An antibody against this circadian clock protein has to meet several kinds of chemistry at once. The site combines a loop at the start of the chain, a helix bearing both charged and hydrophobic side chains, and strands whose backbone offers hydrogen bonds. Polar groups give up water when they are buried, so a contact helps only if it repays that cost.

The target sequence is: MTAAAMEQDGYNLRLYVAGQTPKSVAALANLKKLCETHLPGRYTIEVIDLMKDPALAQRDQIVAIPTLIRQLPEPLKRIIGDLSNAEKVLVGLDIAPS

The starting antibody Fv, with its heavy and light variable domains, is: VH: QVQLQESGPGLVAPSQSLSITCTVSGFSLSKRVVNWVRQPPGKGLEWLGMISSRGRTYYNSALKSRLSISKDNSKSQVFLKMNSLHTDDTARYYCARVNANQMVYWGQGTTLTVSS VL: DIVLTQSPASLSASVGETVTITCRASGNAGTNLAWYQQKQGKSPQLLVYPVYFLEDGVPSRFSGSGSGTQYSLKINSLQPEDFGSYYCQHSSPDSVTFGGGTKLEIK

Predicted structure:
């Protein structure tokens, strides 16, 4: 997480994984590609590993992995899965196509 | 093709100022974060600072009083300025573009020697 | 600011061996830990971020691990092209810190 961190209209994203499952690897790769295409310079991605910090599953109400949460802008948005359908992810995160 | 290329004076006397230019191509500075990193001969990497897509700057706290980073989006150039040079500032200076929160694309670097 | 301490500072190994480089953080770095490779005379290249996710094109003989304050980079079946220096890196919203580096020499 570099100084690309938050401009006022930026996106704070969290990706919850449980180690390096194939779906979690795919989700991170798909998320990076989507953000570089549609949100260049306007996002941060934090990866949370529930194998290392399992209490966060209950705290953040994570019921499946991988799960993507948009923390900012409010309100919170959630998407479950490997994020392979970019258009569905953009709609689910309420991101205008660029 | 994403490219970054640093250019600078090569040799500067102590107490003078450094100005290095990073010229980029294949992307827009208005949409990308650029970092500056230096490496003294035979030593490790030292982060100097960065400039966000919107022009906000952040600096290494130990060097902040001597550093200034700016850019000109229309010229595709990022500028590093450093005042009050010491011989310890002798290093190879790199600019690097962030991709997905990390420095993925690097220039080849330019060498600065600070010597009388 | 988090300080990163790498060990060893240098090491020699033969082609085919497995080596491990460690990075200790002065505070909890979480998943915000990267590894960079720098071959002699070249610019640094990102290998791993965050912690264990390999960048595109990085061979699977590289693996990262760790959490909290202890992180490692492991290179299985060392190849001649792996020669060079390795740096761990942590970033916060407003700063970036590199470890001191580990020079890997292939004997």
């Amino acid at each position: 997480m570099t100084a690309a961190a938050m401009e006022q209209d930026g996106y704070n994203l969290r990706l919850y994984v449980a180690g390096q499952t194939p779906k979690s690897v795919a989700a991170l790769a798909n998320l990076k590609k989507l953000c570089e295409t549609h949100l260049p310079g306007r996002y941060t991605i934090e990866v949370i590993d529930l194998m290392k910090d399992p209490a966060l599953a209950q705290r953040d109400q994570i019921v499946a992995i991988p799960t993507l949460i948009r923390q900012l802008p409010e309100p919170l948005k959630r998407i479950i899965g490997d994020l392979s359908n970019a258009e569905k992810v953009l709609v689910g995160l309420d991101i205008a196509p660029s | 093709q994403v490219q970054l290329q640093e250019s600078g004076p090569g040799l500067v006397a102590p107490s003078q100022s450094l100005s290095i230019t990073c010229t980029v191509s294949g992307f827009s500075l208005s949409k990308r974060v650029v970092n500056w990193v230096r490496q003294p001969p035979g030593k490790g990497l030292e982060w100097l600072g960065m400039i966000s897509s919107r022009g906000r700057t952040y600096y290494n706290s130990a060097l902040k009083s001597r550093l200034s980073i700016s850019k000109d989006n229309s010229k595709s150039q990022v500028f590093l300025k450093m005042n009050s040079l010491h011989t310890d500032d002798t290093a190879r200076y790199y600019c690097a573009r962030v991709n997905a929160n990390q420095m993925v694309y690097w220039g080849q670097g330019t060498t600065l020697t600070v010597s009388s | 600011d988090i300080v990163l301490t790498q060990s060893p500072a240098s090491l020699s190994a033969s082609v085919g061996e497995t080596v491990t480089i460690t990075c200790r953080a002065s505070g909890n770095a979480g998943t915000n830990l990267a590894w960079y490779q720098q071959k002699q005379g070249k610019s640094p290249q990102l290998l791993v971020y965050p912690v264990y996710f390999l960048e595109d094109g990085v061979p699977s003989r590289f693996s990262g691990s760790g959490s909290g304050t202890q992180y490692s980079l492991k290179i299985n079946s060392l190849q001649p092209e792996d020669f060079g220096s390795y740096y761990c890196q942590h970033s916060s919203p407003d700063s970036v810190t590199f470890g001191g580096g580990t020079k890997l020499e292939i004997k």

All structures and binding effects described here come from computational prediction, and none from the laboratory. Numbering runs sequentially along each chain and follows no antibody scheme. Antibody residues are marked heavy or light, and unmarked residues are the target's. Each design is built on the incumbent, the best so far, and compared with it.

The first design combines heavy Val98Asp, heavy Asn101Tyr and light Tyr52Phe. In CDR-H3, heavy Val98 has no steady target contact, while heavy Asn101 rests against Met1 and hydrogen-bonds to the Ile45 backbone. Light Tyr52, in CDR-L2, lies against Gly19 and Gln20 and hydrogen-bonds to Asp49.

In the presence of these replacements, predicted binding appears greatly diminished, and no reliable complex emerges. A buried charge, a crowded ring or the missing hydroxyl could each be responsible. The starting antibody remains the incumbent.

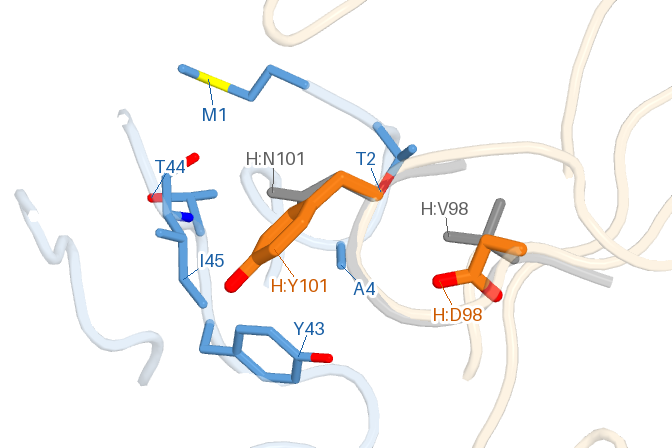
Heavy Asn101Tyr and Val98Asp are shown near Met1, Tyr43 and Ile45, with old side chains gray, new ones orange and target residues blue. These views use one predicted model apiece and draw its polar contacts as dashes; the discussion ignores those that don't recur across predictions.

Next come heavy Arg32Tyr, heavy Asn101Asp and light Pro93Glu. Heavy Arg32, in CDR-H1, forms a salt bridge with Glu36, heavy Asn101 touches Met1 and Ile45, and light Pro93, in CDR-L3, grazes Met1 through Ala3.

For this trio, computed binding goes down, and it is dropped. Heavy Tyr32 lies against Pro40, which heavy Lys31 lets go, while heavy Arg97 pairs with Glu36. Heavy Asp101 keeps the Ile45 bond but leaves Met1, and light Glu93 remains peripheral. Making the antibody more negative may suit this acid-rich surface poorly.

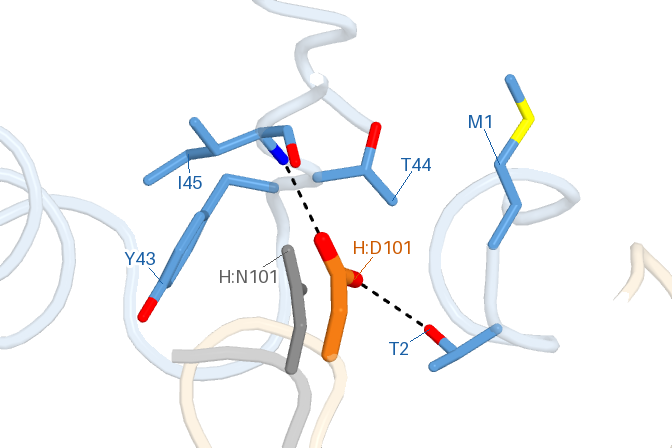
Heavy Asn101Asp is shown with Met1, Thr44 and Ile45.

Another design joins heavy Val98Gly, light Ser91Thr and light Pro93Ser. Of the original residues, only light Ser91 sits firmly against the target, at Thr2.

Our calculations indicate that the combination strongly disfavors complex formation, leaving no dependable arrangement to inspect, and it is discarded. Gaining a glycine and losing a proline may loosen both CDR3 loops. Both severe losses so far replace heavy Val98, hinting at a structural role without isolating one.

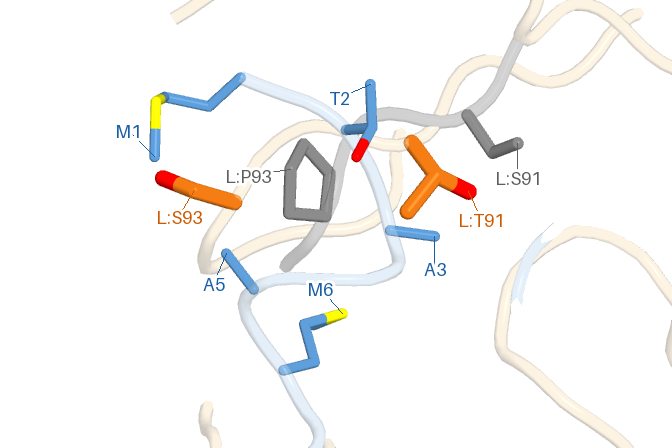
Light Pro93Ser and Ser91Thr are shown beside Met1, Thr2 and Ala3.

Heavy Asn101Gly, on its own, removes the side chain that meets Met1 and the Ile45 backbone.

Its predicted effect on binding is an improvement, and this design becomes the incumbent. The glycine merely brushes Thr2, so the remaining contacts do not explain the gain. Perhaps asparagine fits awkwardly here, and its hydrogen bond does not repay the strain or the lost water.

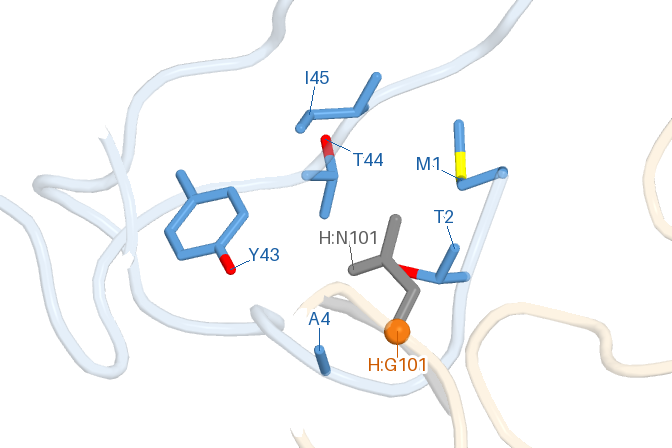
Heavy Asn101Gly is shown with Thr2, Thr44 and Ile45.

Heavy Arg97Gly alters a CDR-H3 residue that, in the incumbent, forms a salt bridge with Glu36.

With this replacement, modelled binding appears diminished, so the arginine stays. Glycine makes no lasting target contact. The lost charge pairing is the likely cause, although a floppier loop could contribute.

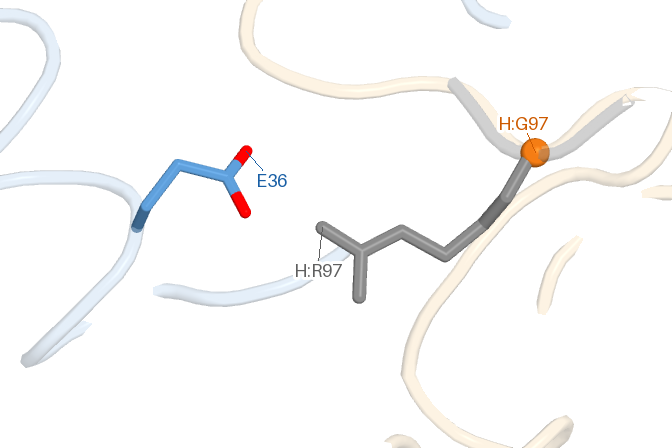
Heavy Arg97Gly is shown opposite Glu36.

The following design carries heavy Ser53Leu, heavy Arg54Ile and light Phe53Tyr. In CDR-H2, heavy Ser53 skims Glu7 and Gly41, and heavy Arg54 forms salt bridges with Glu7 and Asp9. Light Phe53 nestles against Val17, Gln20, Val25 and Leu28.

Predicted binding goes down, and the set is not kept. Heavy Leu53 reaches Gly41, but heavy Ile54 loses touch with the target. Light Tyr53 retains Val25 and Leu28 and bonds to the Gly19 backbone, giving up its packing with Val17 and Gln20. Some packing against Met1 and Ala3 also disappears. The new contacts plausibly fail to compensate for the missing salt bridges.

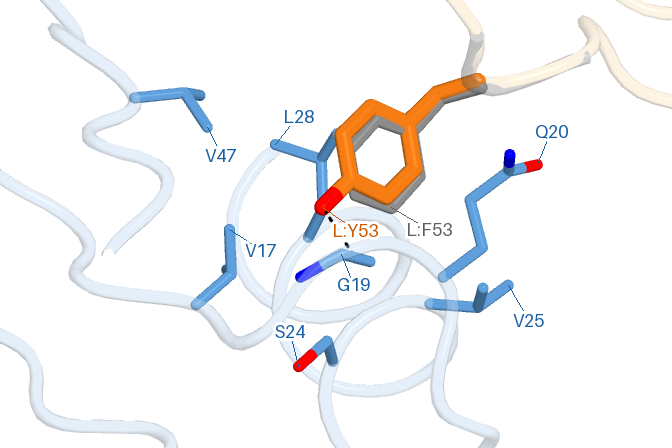
Light Phe53Tyr is shown among Val17, Gly19, Val25 and Leu28.

Heavy Arg54Lys changes only the basic residue facing Glu7 and Asp9.

Our calculations indicate that it is roughly neutral toward complex formation, and the incumbent stands. Lysine preserves both salt bridges and the packing on Glu7, suggesting that a positive charge on a long side chain suffices.

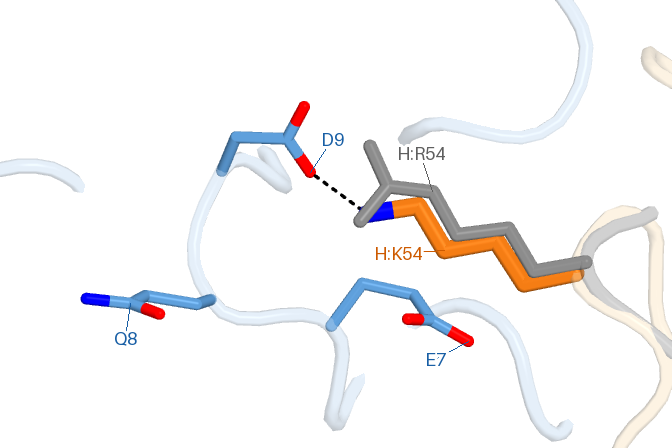
Heavy Arg54Lys is shown with Glu7 and Asp9.

Heavy Met50Ile puts a branched side chain in place of the CDR-H2 methionine that touches Ala3.

The computed effect on binding is about neutral, so methionine is retained. Isoleucine contacts Thr2 instead, and light Asn32 stops packing against Met1. The target's opening loop seems able to accommodate either hydrophobic shape.

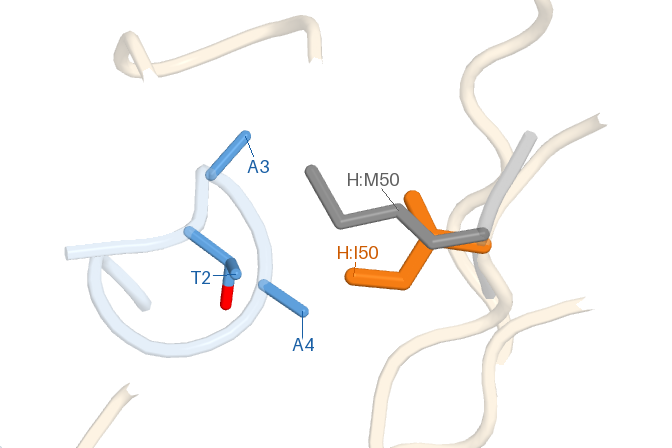
Heavy Met50Ile is shown beside Thr2, Ala3 and Ala4.

Heavy Val33Asn, heavy Arg54Ala and light Pro93Ile arrive together. In the incumbent, heavy Val33 rests on Ala4, heavy Arg54 pairs with Glu7 and Asp9, and light Pro93 lies against Met1 and Met6.

In their presence, predicted binding appears diminished, and none is carried forward. Heavy Asn33 has no steady partner, heavy Ala54 scarcely reaches Glu7, and light Ile93 only skims the opening loop. Hydrophobic packing and salt bridges vanish together, so their shares of the loss cannot be separated.

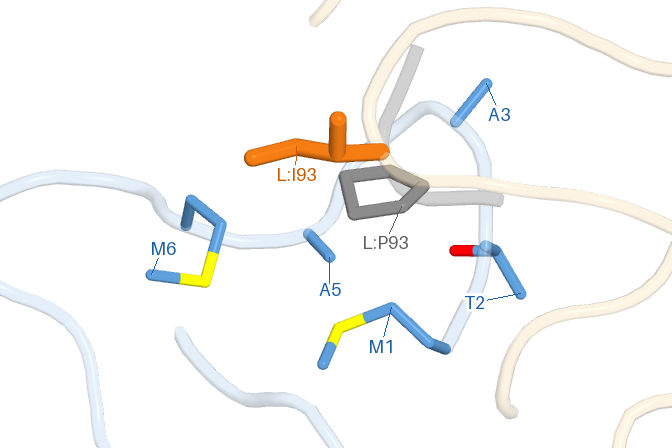
Light Pro93Ile is shown with Met1, Ala5 and Met6.

Light Pro50Asn, Tyr52Ser and Ser91Asp make up the next design. Light Pro50 sits against Val47, light Tyr52 covers Gly19 and Gln20 while bonding to Asp49, and light Ser91 now only grazes Met1 through Ala3.

Here computed binding falls sharply, with no trustworthy placement of the antibody, and the incumbent stays. Stripping both rings from CDR-L2 probably removes shape and packing, though the added charge could also hurt.

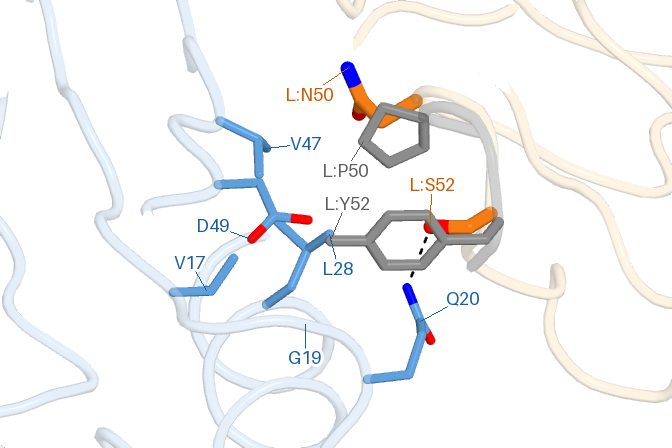
Light Tyr52Ser and Pro50Asn are shown with Gly19, Gln20, Val47 and Asp49.

Light Tyr49His changes a framework residue that has only glancing contact with Thr2 and Lys32.

Our calculations indicate little effect on complex formation, and tyrosine stays. The histidine hydrogen-bonds to Lys32 through its backbone, an interaction that needs no particular side chain, which may explain the tolerance.

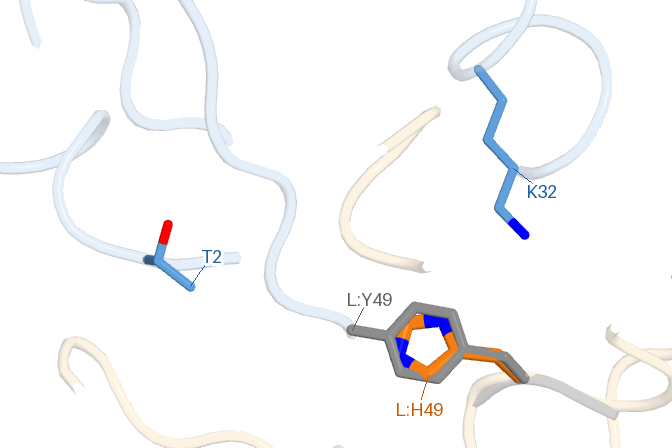
Light Tyr49His is shown with Thr2 and Lys32.

Light Ser91Trp places a large ring where serine lightly touches Met1, Thr2 and Ala3.

The predicted effect on binding is a reduction, so serine is kept. Tryptophan does pack against Met1, but its bulk may crowd the space that the target's opening loop occupies. Added contact need not mean a better fit.

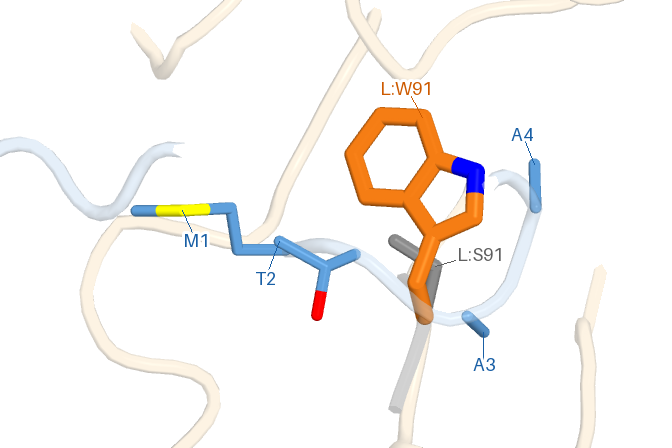
Light Ser91Trp is shown beside Met1, Thr2 and Ala3.

Light Leu54Gln changes a CDR-L2 residue with no steady target contact.

In its presence, modelled binding appears essentially unaffected, and the incumbent is unchanged. Glutamine also stays clear of the target, as fits a position outside the interface.

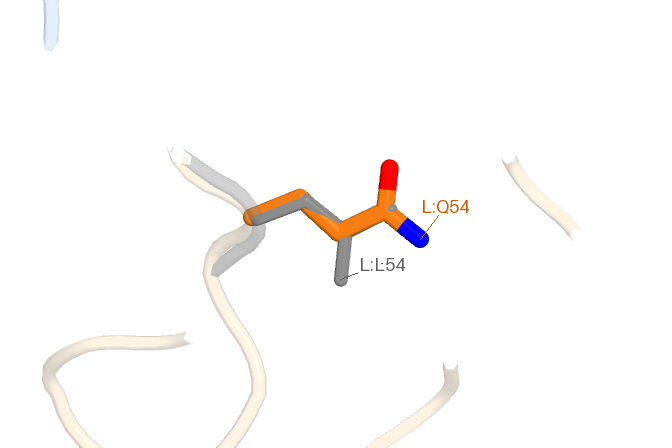
Light Leu54Gln is shown with no target residue close enough to draw.

Another design combines heavy Tyr58Ala, heavy Gly101Gln and light Asn32Asp. Heavy Tyr58, in CDR-H2, just reaches Met6, and heavy Gly101 brushes Thr2. Light Asn32, in CDR-L1, rests against Met1 and hydrogen-bonds to its backbone.

With this set, predicted binding goes up, giving a new incumbent. Heavy Gln101 packs against Thr2, Thr44 and Ile45 and restores the Ile45 backbone bond. Light Asp32 keeps the Met1 contacts, light Ser91 gains a bond to the Met1 backbone, and heavy Ala58 has no steady contact. Glutamine's extra length may let it reach the strand more comfortably than asparagine, though the gain belongs to the set.

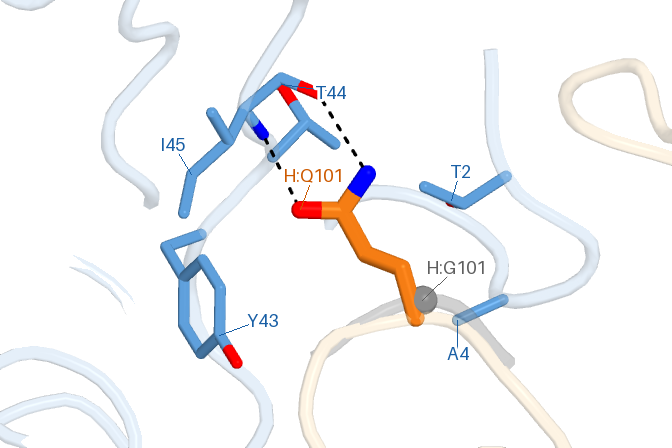
Heavy Gly101Gln is shown with Thr2, Thr44 and Ile45.

Light Asp32Asn reverses one of those replacements, at the residue that packs against Met1 and bonds to its backbone.

Our calculations indicate that the reversal is about neutral toward complex formation, so aspartate stays. Asparagine now only grazes Met1, yet that seems to cost little. The preceding gain therefore probably comes from the heavy chain replacements, whose separate effects remain unknown.

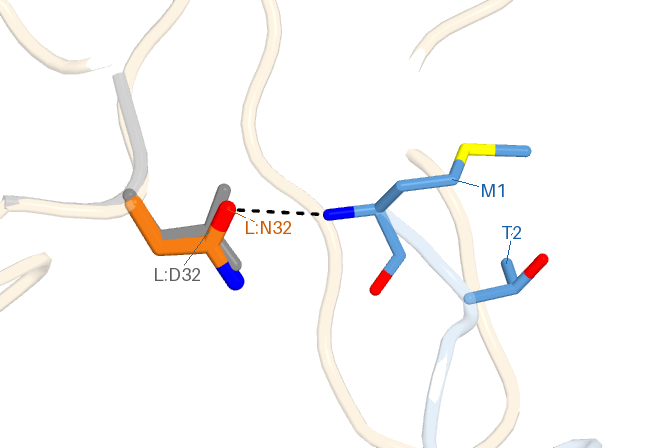
Light Asp32Asn is shown with Met1 and Thr2.

The best design overall carries heavy Tyr58Ala, heavy Asn101Gln and light Asn32Asp. It is predicted to bind better than the starting antibody, with a confidently modelled interface.

Its sequence is: VH: QVQLQESGPGLVAPSQSLSITCTVSGFSLSKRVVNWVRQPPGKGLEWLGMISSRGRTAYNSALKSRLSISKDNSKSQVFLKMNSLHTDDTARYYCARVNAQQMVYWGQGTTLTVSS VL: DIVLTQSPASLSASVGETVTITCRASGNAGTDLAWYQQKQGKSPQLLVYPVYFLEDGVPSRFSGSGSGTQYSLKINSLQPEDFGSYYCQHSSPDSVTFGGGTKLEIK

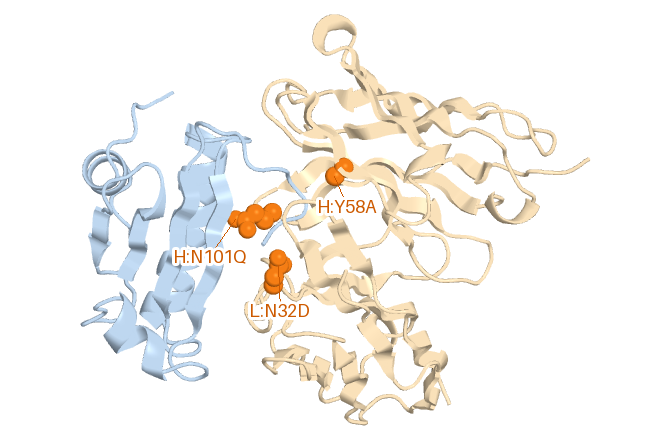
The whole final complex is shown with the target pale blue, the antibody pale orange and side chains that differ from the start as orange spheres.

The predictions favor positive charge opposite the target's acids: arginine at heavy 97 and heavy 32 for Glu36, and arginine or lysine at heavy 54 for Glu7 and Asp9. Light Glu55 supplies the opposite pairing with Lys32. At heavy 101, glycine outperforms asparagine, and the best design uses glutamine to reach the Ile45 backbone.

The favored designs also keep the rings of CDR-L2, with light Pro50 on Val47, light Tyr52 by Gly19, Gln20 and Asp49, and light Phe53 on Val25 and Leu28. The target's opening loop is held by hydrophobic residues at heavy 33, heavy 50 and light 93, alongside a small serine at light 91. The clearest things to avoid are removing heavy Arg97 and putting bulk at light 91. Neutralizing heavy 54, replacing heavy Val98 and stripping the CDR-L2 rings also look unfavorable, though that evidence comes only from combined replacements.